User: The target is glyoxalase from Eubacteriales.

Target sequence: MINKIAKVTIYVNNQDEAKKFWTEKLNFVTKIDATEGPLRWIEIAPKESEWVTIVLYDKNLMKAQYPDANTDYKTVILSTEYLDNAYIEMKAKGVEVTDIVTMPYARLFTFKDQDNNEYLLREDKF

Starting nanobody: QVQLVESGGGLVQAGGSLRLSCAASGFIFGAIMMAWYRQAPGKEREWVAAIIGPGGVTKYADSVKGRFTISRDNAKNTVYLQMNSLKPEDTAVYYCYVWLREKYWGQGTQVTVSA

Predicted starting complex, target first:
Amino acid sequence: MINKIAKVTIYVNNQDEAKKFWTEKLNFVTKIDATEGPLRWIEIAPKESEWVTIVLYDKNLMKAQYPDANTDYKTVILSTEYLDNAYIEMKAKGVEVTDIVTMPYARLFTFKDQDNNEYLLREDKF
Amino acid sequence: QVQLVESGGGLVQAGGSLRLSCAASGFIFGAIMMAWYRQAPGKEREWVAAIIGPGGVTKYADSVKGRFTISRDNAKNTVYLQMNSLKPEDTAVYYCYVWLREKYWGQGTQVTVSA
């Protein structure tokens, strides 16, 4: 039936600002940044080999035709092998982060992107 | 691979209408973008109309806004361009374009609008 999740769309206010956040602050790579006609299409991922990509989609493009469309951010959970290193680096780069929470089954913190969307970053072993 | 074949072009008087069709040899509904471009003699190919895959948003070049309508028929794997209130300036070869993983172009169909 379904074999893979392919893409996750994040609607953003400004594609340049979003691309800078994910690539410069979070070290994501750009897999696609191409313009065709009225569309600038951006796909990013933690590394080039990742199958699943995040699409940074211009919110204004959708809302211009469909003002009532739900472009609200949905929660995305991200993983890192080295949570403390990520925390230190992101904080040093000016990313808004919460304190690390340690639970019996998880270690995590949250951070905000350029549009104040909140993400959960969890420590996982790969 | 996807092949795109345009049809529906021809000669029409100013103020008239034409409907272009673009038949795809494969599934196109997952495309990033489906579009029509045109190229007038001695000019560069220019974008005319698009359906953007996520959300099905339609966009139009200013020169055709209000006169042209892009649509698709999922069951037929076909993209359409309805062209109304045609002007001599719309005379061009019209190309179908689909961006999946790769970018695909049709061979083009001639539209000629006479005064």

Advisor: All structures and outcomes here come from computation, not from laboratory measurement.

User: Numbering each chain sequentially, what does the binder mutation W to F at position 99 do?

Advisor: The modelled interaction gets much weaker. W99 in CDR3 rests against the target's A34, E36 and W41, and with phenylalanine no reliable pose emerges. The smaller ring probably cannot span that patch.

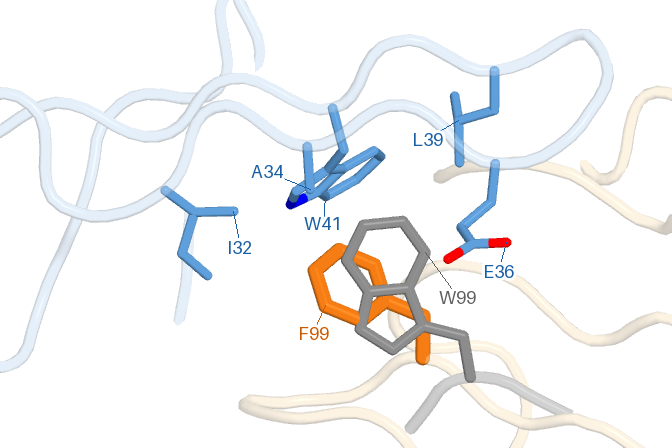
W to F at position 99, with the old side chain gray, the new one orange, and target residues including A34, E36 and W41 blue. In every panel, a dashed line is a polar contact in that particular model; some don't hold up in repeat predictions, and the text doesn't count them.

User: What about A to L at position 50?

Advisor: It weakens the modelled interaction sharply. A50 in CDR2 sits against the target's P38, where leucine may not have room. The variant cannot be placed with confidence.

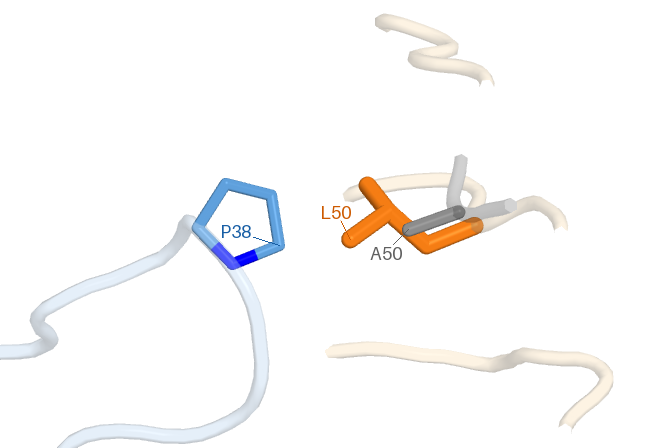
A to L at position 50, beside target P38.

User: And T to W at position 58?

Advisor: The modelled interaction is far weaker. T58 in CDR2 hydrogen-bonds to the target's Q65 through both backbone and side chain. Tryptophan leaves the pose uncertain, perhaps because its rigid bulk suits this polar spot poorly.

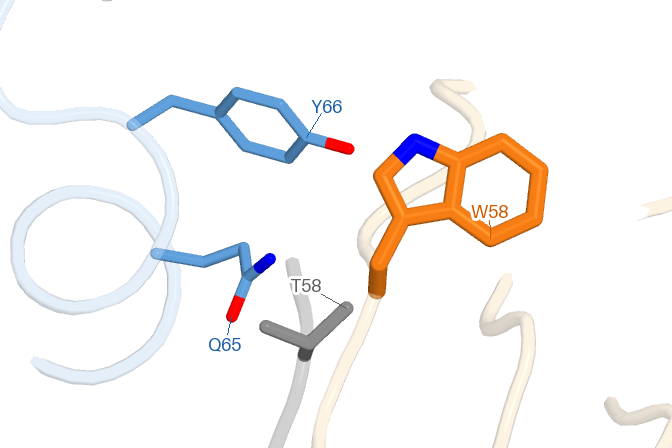
T to W at position 58, near target Q65 and Y66.

User: The next round tries I to K at position 32.

Advisor: That gives a much weaker modelled interaction. The binder's I32, in CDR1, leans on the target's W41. The variant has no dependable pose, which suggests that lysine alone cannot replace that contact in this design.

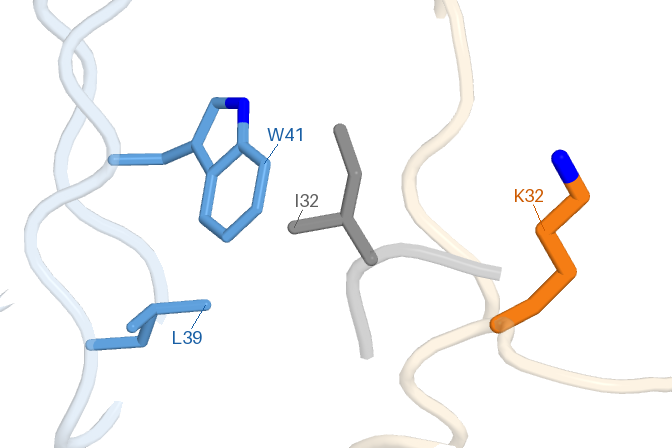
I to K at position 32, overlaid on the earlier pose by target L39 and W41.

User: How does I to M at position 52 fare?

Advisor: The modelled interaction gets weaker. I52 in CDR2 nestles among the target's L39, Y57 and L61. Methionine is also hydrophobic, and without a trustworthy pose the contacts do not explain the loss.

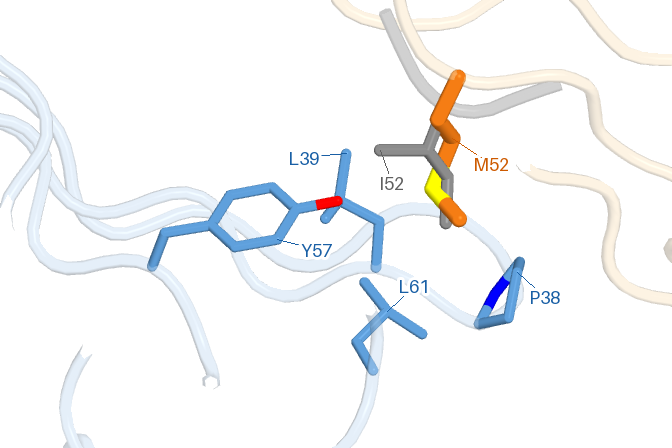
I to M at position 52, overlaid on the earlier pose by target L39, Y57 and L61.

User: What happens with I to E at position 32?

Advisor: The modelled interaction weakens greatly, and no clear pose is found. Glutamate is presumably a poor substitute for isoleucine against the ring of the target's W41.

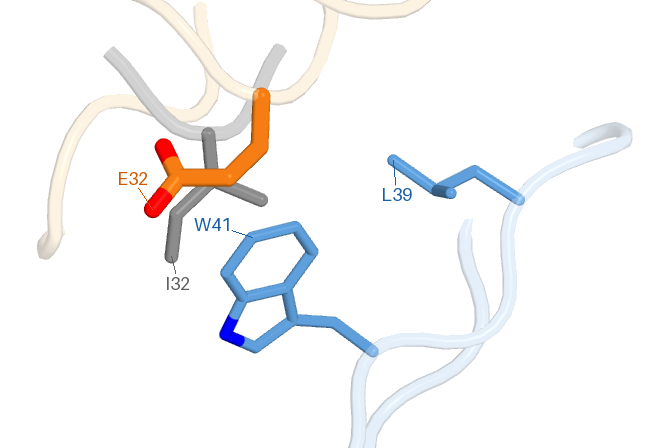
I to E at position 32, near target L39 and W41.

User: And T to Q at position 58?

Advisor: The modelled interaction is about unchanged. Glutamine keeps the backbone hydrogen bond to the target's Q65 and trades the side-chain bond for packing, while the binder's G55 gains a backbone hydrogen bond to target Y66. These seem to balance, and the starting design remains the parent.

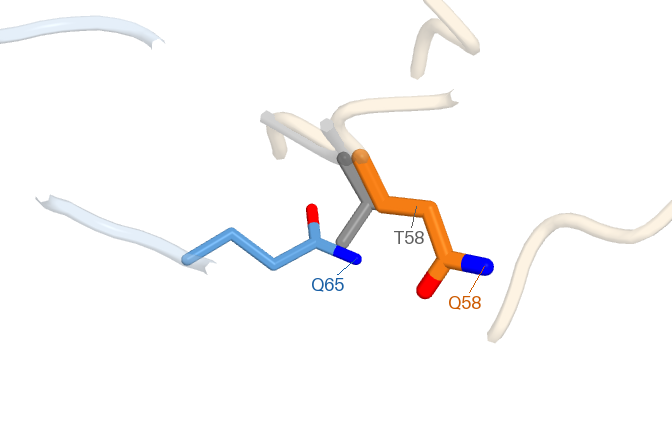
T to Q at position 58, beside target Q65.

User: What does I to V at position 32 do?

Advisor: It makes the modelled interaction much weaker, with no convincing pose. Valine is only one carbon smaller, so reaching the target's W41 may take a longer side chain.

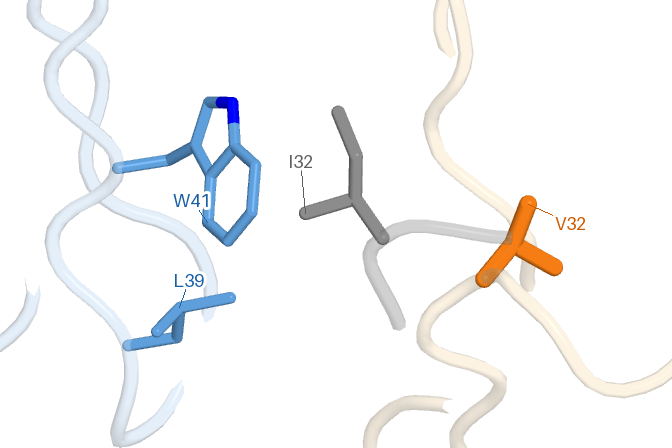
I to V at position 32, overlaid on the earlier pose by target L39 and W41.

User: This round has G to P at position 56.

Advisor: The modelled interaction gets stronger, and this becomes the parent. G56 in CDR2 only grazes the target's Q65 and Y66, whereas P56 makes a backbone hydrogen bond to Y66. Proline may stiffen the loop in a shape that presents its carbonyl.

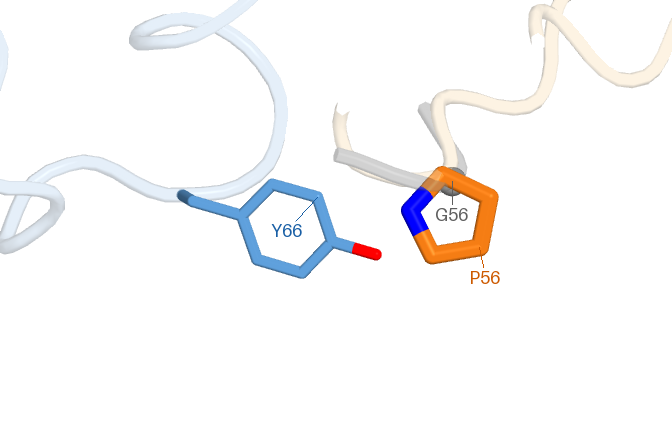
G to P at position 56, beside target Y66.

User: What about I to P at position 52, G to A at position 55 and Y to S at position 97 together?

Advisor: The modelled interaction becomes far weaker. In the parent, I52 meets the target's L39, Y57 and L61, G55 brushes M62 and Y66, and Y97 in CDR3 packs against and hydrogen-bonds to E36. The variant's pose is unresolved, and no single mutation can be blamed.

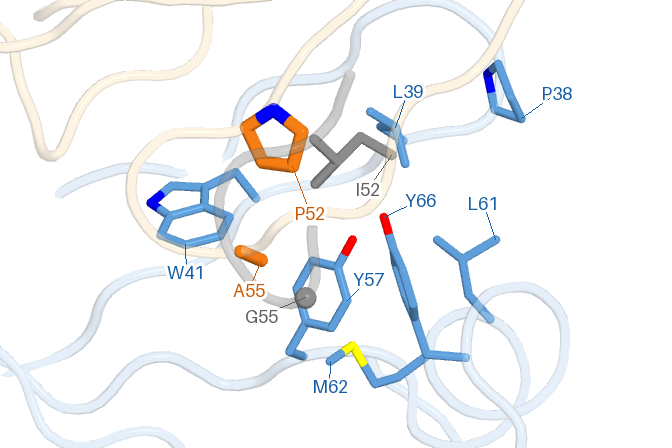
I to P at position 52 and G to A at position 55, near target L39, Y57, M62 and Y66.

User: And M to N at position 33, A to V at position 50 and I to L at position 52?

Advisor: Together they weaken the modelled interaction severely. The parent's M33, in CDR1, touches target E36 and L39, while A50 and I52 cover P38, L39, Y57 and L61. Added polarity and altered shapes may spoil this fit, but there is no reliable pose to show how.

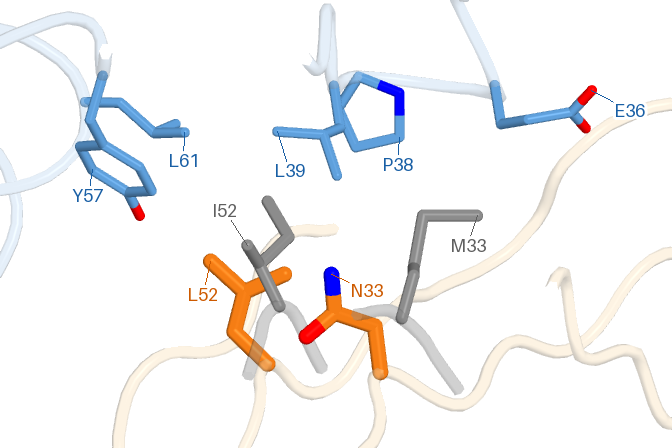
I to L at position 52 and M to N at position 33, overlaid on the earlier pose by target E36, L39 and Y57.

User: How about P to I at position 54?

Advisor: A stronger modelled interaction makes this the new parent. This CDR2 residue keeps its packing against target W41 and Y57 and its backbone hydrogen bond to Y57, and now reaches Y11 too. Isoleucine likely fills the aromatic patch more fully.

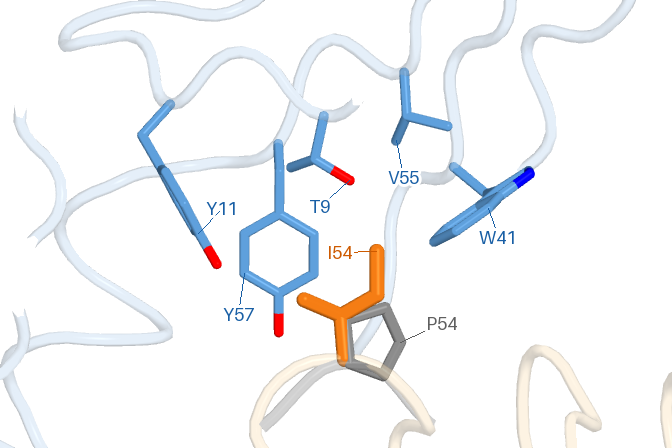
P to I at position 54, among target Y11, W41 and Y57.

User: What follows from V to D at position 57?

Advisor: The modelled interaction gets much weaker. V57 in CDR2 lies against L61 and M62 on a target helix. Burying a charge there is probably costly, and the variant has no credible placement.

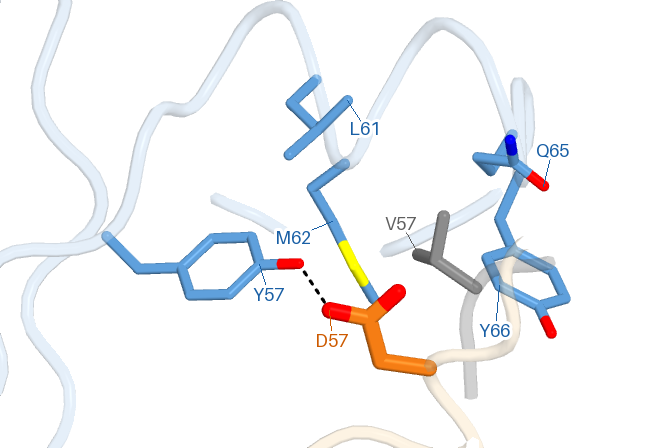
V to D at position 57, near target L61, M62 and Y66.

User: The next round is Y to L at position 97.

Advisor: It strengthens the modelled interaction and is carried forward. Leucine loses the hydrogen bond to target E36 but still packs there. Binder I32 gains contact with target I32, and binder M33 with A34 and T35. Meanwhile binder Y37 loses its hydrogen bond to the target's G37 backbone, and binder A50 and I52 part from P38 and L61, respectively. The smaller residue may let the binder settle closer to the target's strand.

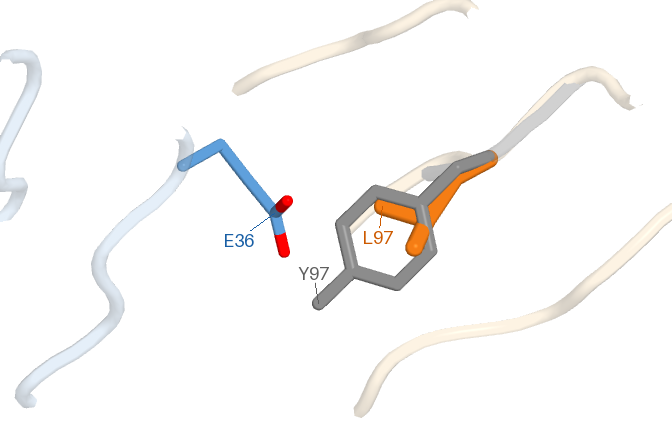
Y to L at position 97, beside target E36, with the old binder overlaid on the new pose.

User: And K to Y at position 59?

Advisor: The modelled interaction is much weaker. K59 in CDR2 lies along target P38 and L39. Tyrosine instead hydrogen-bonds to Y57 and the L61 backbone, and touches L61 and Q65. The pose shifts, and although binder Y37 and T58 gain hydrogen bonds, I32 and M33 lose their newly acquired strand contacts. That packing apparently matters more than the added bonds.

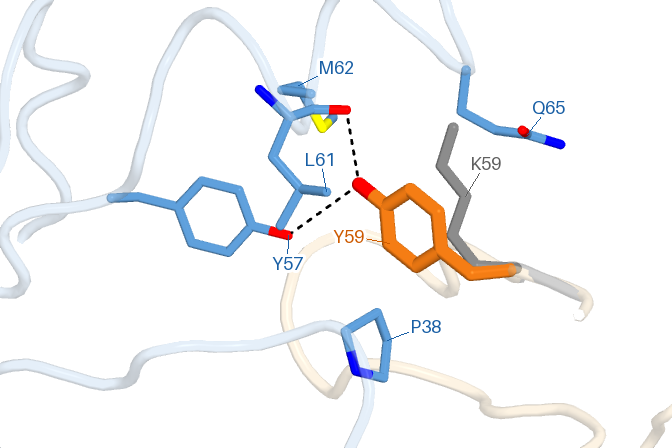
K to Y at position 59, near target P38, Y57, L61 and Q65, with the old binder overlaid on the new pose.

User: What about I to K at position 32, I to M at position 52 and G to T at position 53?

Advisor: The modelled interaction gets stronger, and all three are kept. K32 preserves packing against target I32 and W41 and forms a salt bridge with E43, despite the like-charged K7 nearby, while binder R101 loses its own bridge to E43. M52 retains contact with target L39, Y57 and W41, T53 skims W41 as glycine does, and binder A50 now meets L39. K32 and M52 each weaken the modelled interaction alone in the starting design, so context seems to matter, and none of the three can take sole credit.

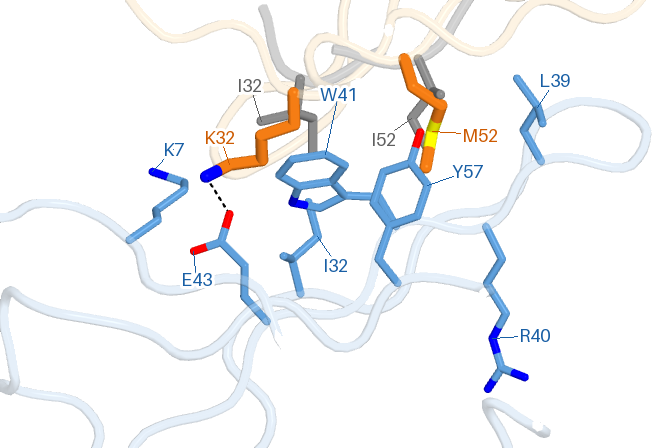
I to M at position 52 and I to K at position 32, near target K7, L39, W41, E43 and Y57.

User: Which design is best overall?

Advisor: That last variant, whose modelled interaction is much stronger than the starting design's: QVQLVESGGGLVQAGGSLRLSCAASGFIFGAKMMAWYRQAPGKEREWVAAIMTIGPVTKYADSVKGRFTISRDNAKNTVYLQMNSLKPEDTAVYYCLVWLREKYWGQGTQVTVSA

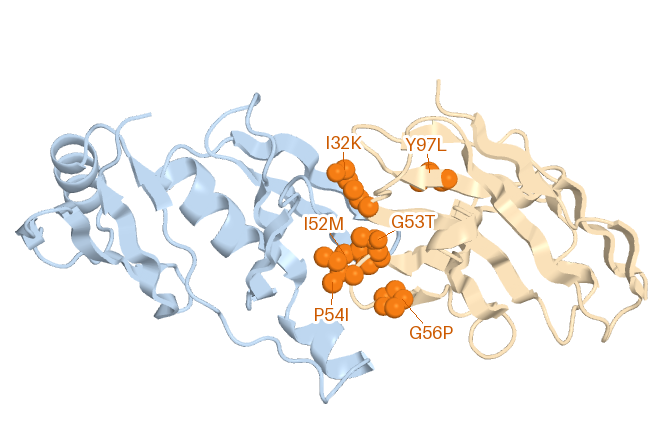
The whole final complex, with the target pale blue, the binder pale orange and side chains that differ from the start as orange spheres.

User: What does this target want from a binder?

Advisor: The predictions favor close, largely hydrophobic packing. Binder M52 and I54 cover the target's W41 and Y57, V57 meets the helix at L61 and M62, and M33, W47, L97 and the large W99 ring cover the stretch from A34 to L39. Polar anchors come from binder Y37 and W99 to target E36, T58 to Q65, and the P56 backbone to Y66. Binder K32 pairs with E43, but is favored only alongside other mutations.

The predictions disfavor bulk at binder position 50, tryptophan at 58, tyrosine replacing lysine at 59, a smaller ring at 99, valine at 32, and acidic side chains at 32 or 57.